The starting design was a 65-residue helical minibinder that sat with its first and third helices against an IS66 Orf2-like protein from Succinivibrionaceae. None of the binders described here was made or assayed; their structures and binding effects are predictions.

Target sequence: MSILSSTGKILLVREPVCGRFGIHKLMAMISSGSIGVKWNGIDEISVITFNRKRSICKVLHIDQYGVDCTTRILNTGLFQVLFEEDALPIHLTRNELESLLGNGSFPTRKLDNVA

Starting design: DENENYMNIMRIFVRHMERYSEEGRKIAKRYRKILESGEVTEKDFKEFLKAFEEYGEKADAEEEQ

Structure prediction before any mutation:
């Protein structure tokens, strides 16, 4: 099952998250408010994080059937994401996620932050 | 409405712990009772998340060796 077929919110976290964090640590972090994610515990959600070097992308996905965490590393180059301390997560469209996961980037925009 | 979010999230995470391991099942018993009472306060939720995080760090370490 691909997260690209997901119908839920897709949120990009704006602070670096340790690339060694596992699925349970990420589950706790999205629920605590520490990374600015507001989740109602019902709707399908995908949360995208990057380590400080932007070499590792982790995607935590939770839906009504279960939870999964995937790790993505590009064959060449690094993810070109901008970190911003204390920024709310950016809501991505599916197309933006596809571009990020395939090309390492998506067009930067400021106004679609949602929690 | 935030209480509803707490209950929804706890319900999912408690079920996960119950299915994931015997240790998770033991820890989850107390929180399952809180869920069944129908009253999950912010303090209950924060205490639960700490327990879940501590449990998860051990579980993640065991699986990733």
């Amino acid at each position: 099952m691909s997260i690209l077929s997901s119908t839920g919110k897709i949120l990009l976290v704006r602070e670096p998250v340790c690339g060694r964090f596992g699925i349970h640590k990420l589950m706790a972090m999205i629920s605590s408010g520490s990374i600015g994610v507001k989740w109602n515990g019902i709707d399908e959600i995908s949360v995208i994080t990057f380590n400080r070097k932007r070499s590792i992308c982790k995607v935590l996905h939770i839906d009504q059937y279960g939870v999964d965490c995937t790790t993505r590393i590009l064959n060449t180059g690094l993810f070109q994401v901008l970190f911003e301390e204390d920024a709310l997560p950016i809501h991505l469209t599916r197309n933006e996620l596809e571009s990020l996961l395939g090309n390492g980037s998506f067009p930067t925009r400021k106004l679609d932050n949602v929690a | 409405d935030e209480n509803e979010n707490y209950m929804n999230i706890m319900r999912i995470f408690v079920r996960h712990m119950e299915r994931y391991s015997e240790e998770g099942r033991k820890i989850a018993k107390r929180y399952r009772k809180i869920l069944e009472s129908g009253e999950v306060t912010e303090k209950d939720f924060k205490e639960f998340l700490k327990a879940f995080e501590e449990y998860g760090e051990k579980a993640d370490a065991e699986e990733e060796q």

On binder helix 1, N5, N8, I9 and I12 lay along the target's W39–I42 loop. F13 rested against target M27, S31 and W39, while H16 and Y20 met target H24. On helix 3, F45, L49 and F52 followed the target's helical surface from S32 to H24. Binder E53 and E57 formed salt bridges with target K25, and D60 hydrogen-bonded to target H24 and K25. This design was the initial baseline, the running best on which each mutant was built and against which it was judged.

L49F+F52L was predicted to be strongly deleterious. In the baseline, L49 touched target S31 and S32, and F52 lay against target H24 and M27. Exchanging these helix 3 side chains left no reliable binding mode. Since the composition was unchanged, the placement of the aromatic ring probably mattered more than overall hydrophobicity.

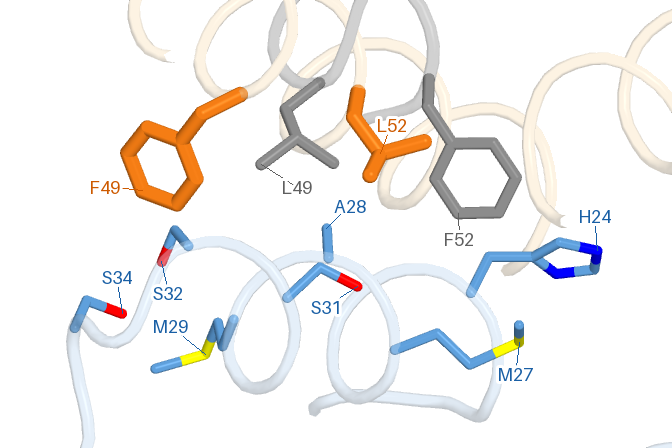
L49F+F52L, with old side chains in gray, new ones in orange, and target residues including H24, M27, S31 and S32 in blue. Here and below, any dashes link polar atoms that lie close in one sampled model; only those that persist from model to model count as bonds in the text.

N5Q+F13V+A59N was predicted to bind more weakly. N5 had touched target N40, F13 had spanned target M27, S31 and W39, and A59 had only grazed target H24. The mutant could not be placed with confidence. Valine may have been too short to replace the ring, though its effect was not isolated.

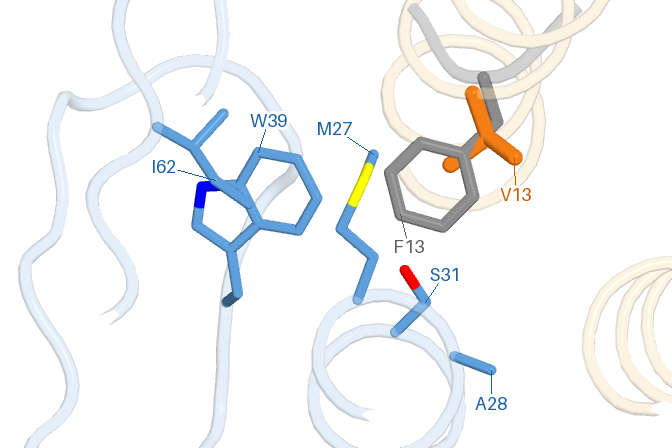
F13V beside target M27, S31 and W39.

For N5D+F13Q+F52I, the predicted effect was negative. D5 still touched target N40. Q13 hydrogen-bonded to target S31 and the M27 backbone but lost W39, while I52 met target A28 instead of H24 and M27. Binder N8 also lost its bond to the target N40 backbone. The new polar contacts apparently could not make up for these losses.

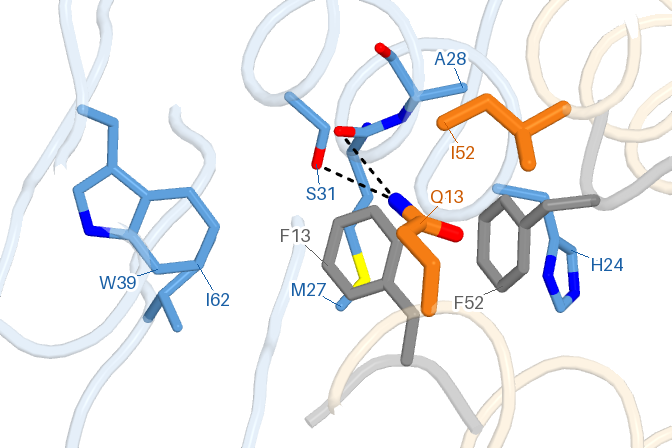
F13Q and F52I among target H24, M27, A28, S31 and W39.

Y20H+G56S was predicted to bind much more weakly. Y20 had leaned on target H24, which G56 just brushed, and the mutant had no dependable placement. A smaller, more polar ring or crowding by the added serine side chain could have disturbed the fit around that histidine.

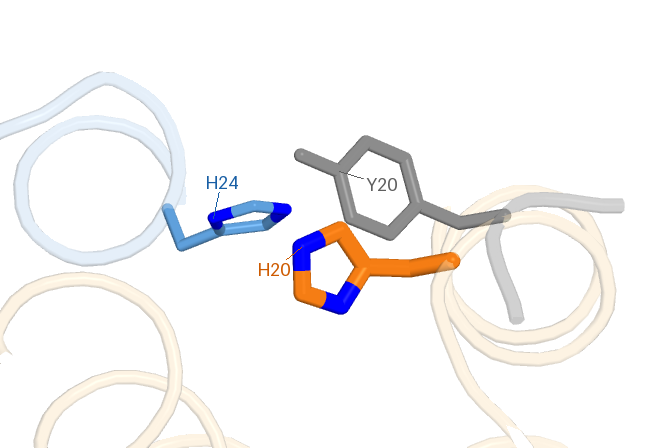
Y20H next to target H24.

F52N had a large negative predicted effect. A short amide replaced the ring that had covered target H24 and M27, and no convincing complex emerged. As a lone mutation, it pointed to a need for nonpolar bulk here, for the interface or for the binder's own fold.

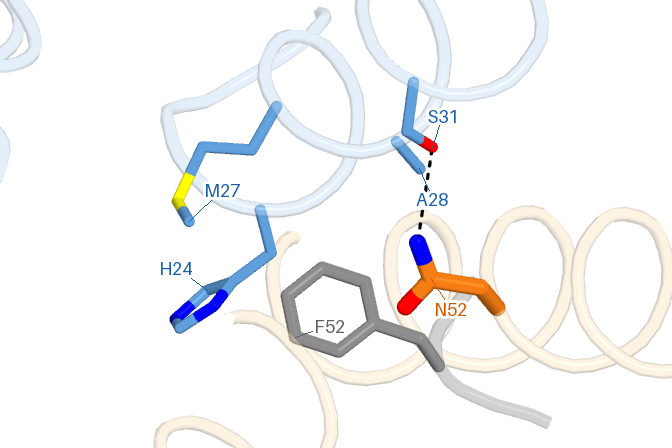
F52N facing target H24, M27 and A28.

N5E+I9L+E53D was predicted to be highly deleterious. N5 and I9 had touched target N40 and W39, respectively, and E53 had paired with target K25. Leucine branches differently from isoleucine, and aspartate has less reach than glutamate, but without a trustworthy structure the cause remained open.

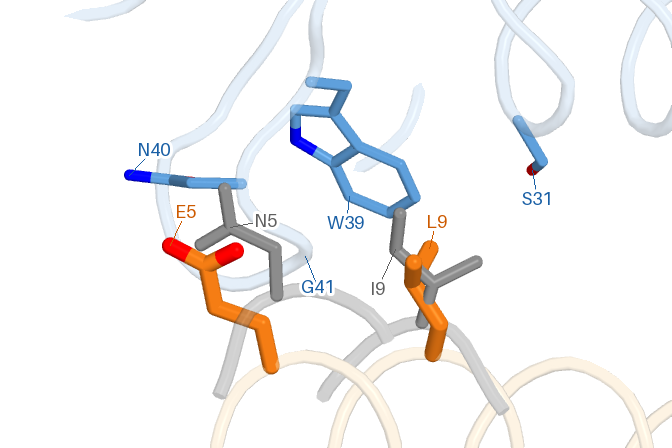
I9L and N5E near target W39 and N40.

Y31F+F45Y+L49Q was predicted to be beneficial and became the baseline. Where F45 and L49 had simply rested against target S31, Y45 and Q49 hydrogen-bonded to its backbone, suggesting that this edge of the site suited polar groups. Binder F52 also gained contact with target A28, and A59 with target H24. Binder position 31, on helix 2, made no lasting target contact before or after.

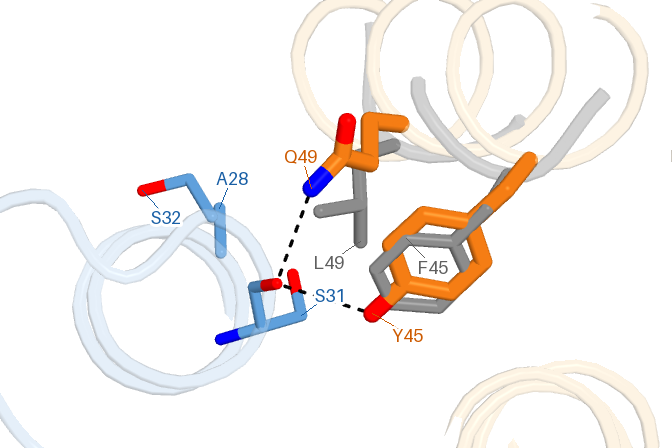
L49Q and F45Y alongside target A28, S31 and S32.

The reversion Y45F was predicted to be neutral, and the baseline kept Y45. Without the hydroxyl, the ring lost its bond to the target S31 backbone and scarcely reached that residue. The preceding gain therefore probably owed more to L49Q, Y31F or both.

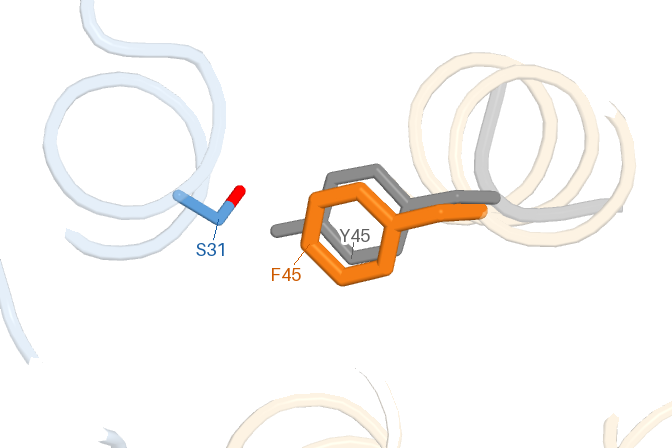
Y45F beside target S31.

F13L+H16N+E53M was predicted to bind far more weakly. It removed the ring lying on target M27 and S31, shortened the side chain bonded to target H24, and erased a charge paired with target K25. Its position on the target was uncertain, and any of these changes could have contributed.

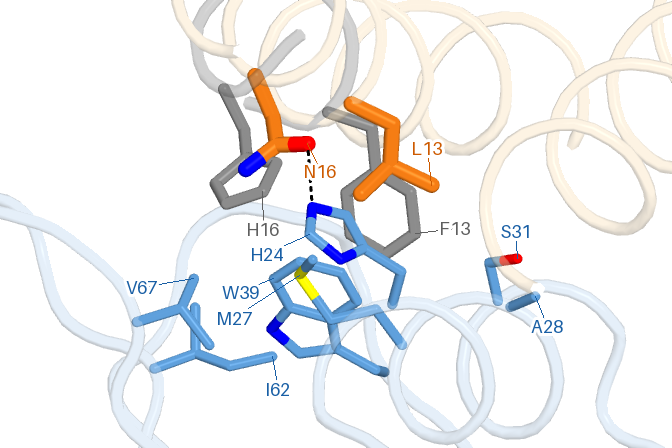
F13L and H16N with target H24, M27, S31 and W39.

For N5S+I9S+F13Q, the predicted effect was strongly negative. The original helix 1 residues had touched target N40, W39, M27 and S31, whereas the mutant found no well-defined fit. Making both I9 and F13 polar plausibly removed too much of the hydrophobic face that met the target's tryptophan and methionine.

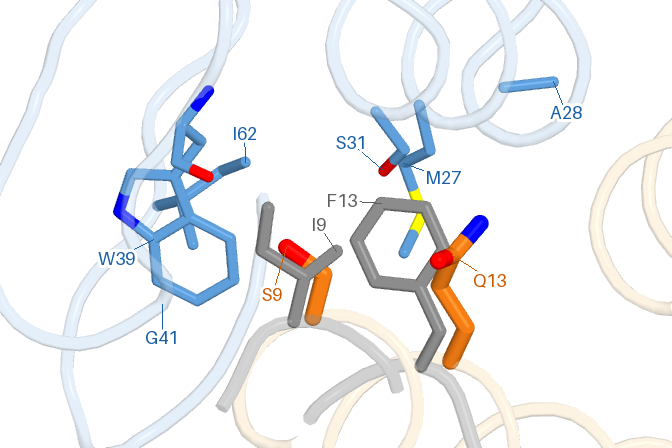
F13Q and I9S near target M27, S31 and W39.

D60E was predicted to be strongly deleterious. Near the end of helix 3, D60 had hydrogen-bonded to the target backbone at H24 and K25 and to the H24 side chain. E60 kept the backbone bonds and added one to target G22, but lost the bond to the histidine ring. Carboxylates suit the exposed backbone amides at the start of a helix, and aspartate's shorter reach seemed to fit this one better.

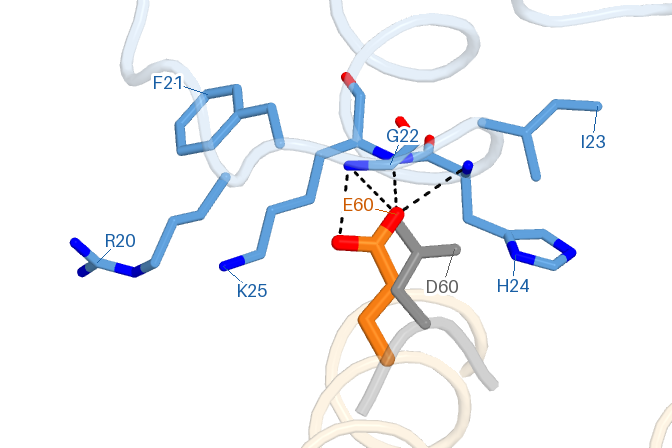
D60E at target G22, H24 and K25.

N5H+F52Y+D60Y was predicted to weaken binding greatly. It altered the contact with target N40, added a hydroxyl to the ring against target H24, M27 and A28, and replaced the carboxylate bonded to target H24 and K25. No reliable arrangement was found. Losing D60 was a plausible cause given D60E, but the mutations were not separated.

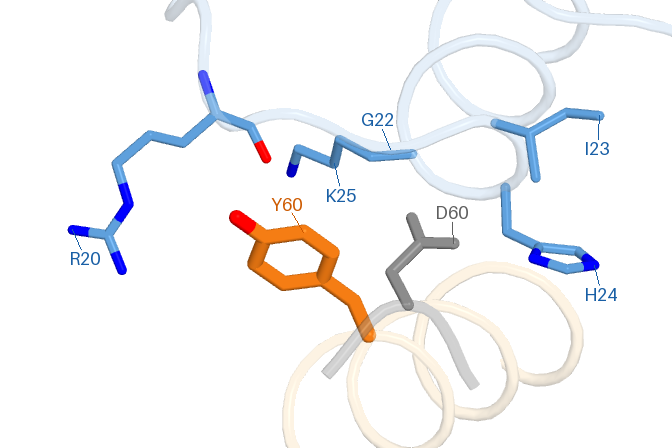
D60Y, overlaid on the baseline's pose, beside target G22, H24 and K25.

F13Y was predicted to bind more tightly and was carried into the baseline. The ring stayed against target M27 and S31, while the new hydroxyl allowed a hydrogen bond to the M27 backbone. Binder Q49 also shifted its bond from the backbone of target S31 to the side chain. Q13 had reached the M27 backbone in an earlier, less favorable mutant, so tyrosine's advantage likely lay in combining that bond with aromatic packing.

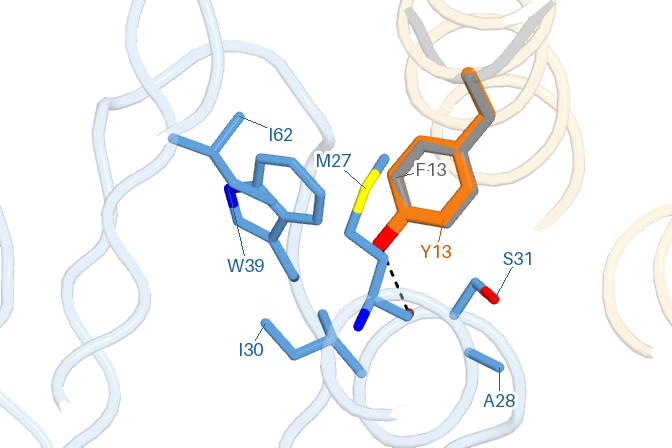
F13Y among target M27, S31 and W39.

H16E had a large negative predicted effect. Like the histidine, E16 hydrogen-bonded to target H24 and touched H24 and M27. Elsewhere, binder I12 lost target G41, while E53 and E57 regained salt bridges with target K25. These contacts did not explain the result; one possibility was the cost of partly burying a charge beside the methionine.

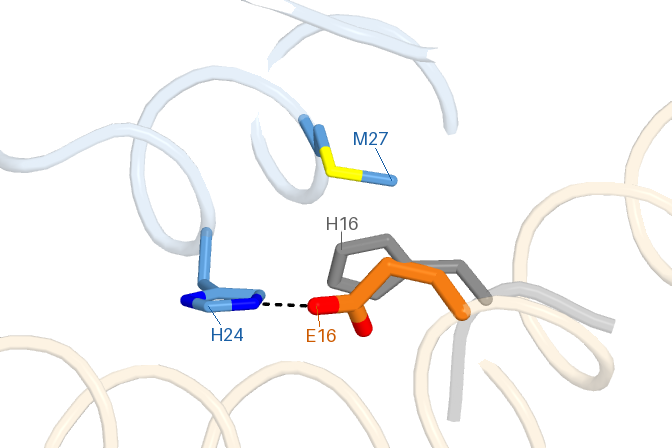
H16E against target H24 and M27.

I12V+E64A was predicted to be beneficial, and both mutations entered the baseline. V12 kept contact with target W39 but gave up G41, and A64, at the end of helix 3, lost the glutamate's salt bridge with target R20. With contacts only lost, the reason for the gain was unclear, and neither mutation could be credited alone.

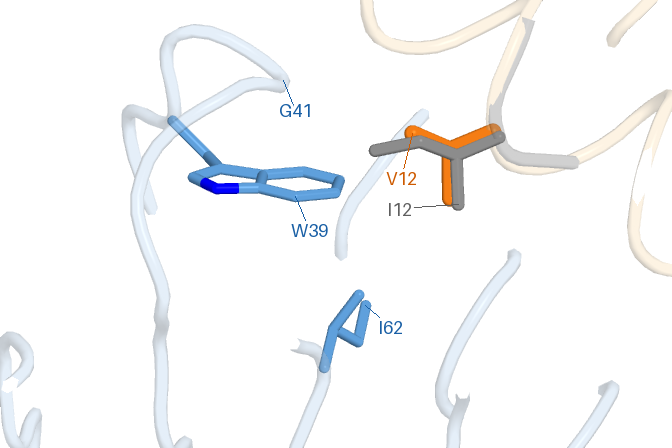
I12V near target W39, G41 and I62.

N5D+Y13F+A59F was predicted to bind much more weakly. D5 stayed against target N40, but F13 lacked the bond to the target M27 backbone, and the bulky F59 failed to keep alanine's contact with target H24. Binder Q49 switched back to the backbone of target S31. Undoing F13Y probably accounted for part of the decline.

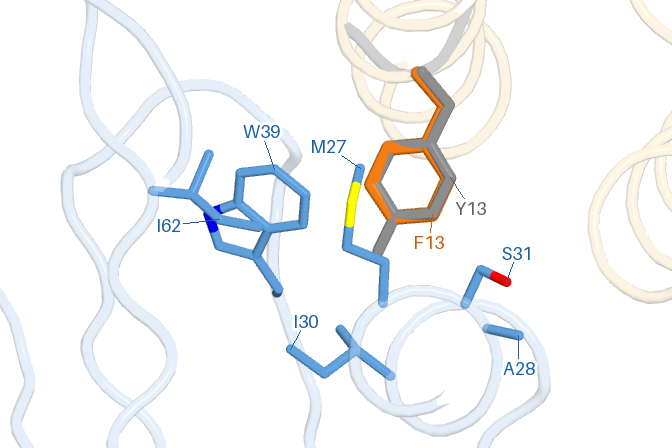
Y13F with target M27, S31 and W39.

For N5G+I9Y+V12E, the predicted effect was strongly negative. N5 had met target N40, and I9 and V12 had rested on target W39; the mutant had no credible bound position. A larger ring and a charge may have fitted poorly against the tryptophan, and glycine may have loosened helix 1.

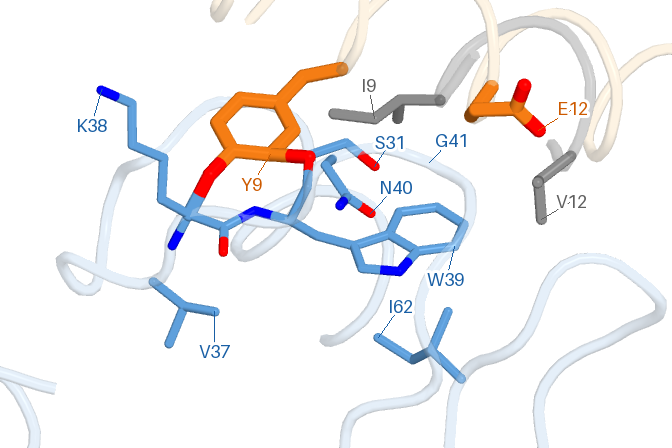
I9Y and V12E along target W39, N40 and G41.

The best design overall carried I12V+F13Y+Y31F+F45Y+L49Q+E64A. It was predicted to bind far more tightly than the starting design, with a confidently modelled interface.

Final design: DENENYMNIMRVYVRHMERYSEEGRKIAKRFRKILESGEVTEKDYKEFQKAFEEYGEKADAEEAQ

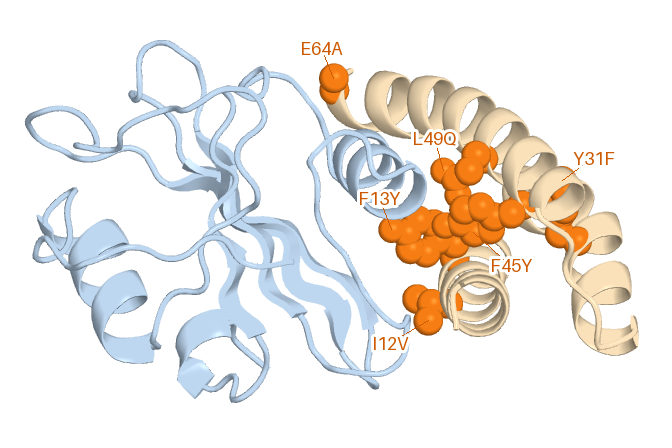
The whole final complex, with the target in pale blue, the binder in pale orange, and side chains that differ from the start as orange spheres.

The predictions favored a binder that surrounded target H24 and M27 with rings and well-placed hydrogen bonds. Single mutations gave the clearest evidence: tyrosine at binder position 13 to pack and reach the target M27 backbone, histidine at 16 against target H24, phenylalanine at 52 over both residues, and aspartate at 60 for the start of the target helix. Combined mutations gave more tentative support to compact aliphatic residues at 9 and 12 against target W39, tyrosine at 20 and alanine at 59 beside target H24, and glutamine at 49 by target S31 and S32. Position 45 accepted either tyrosine or phenylalanine, and the salt bridge from 64 appeared dispensable. Binder N5 and N8 lined the target loop, but N5 was never changed alone and N8 was never changed at all.

The changes to avoid, on these predictions, were glutamate at 16, a small polar residue at 52 and a longer side chain at 60, and probably also removing the ring at 13 or making the face against target W39 polar.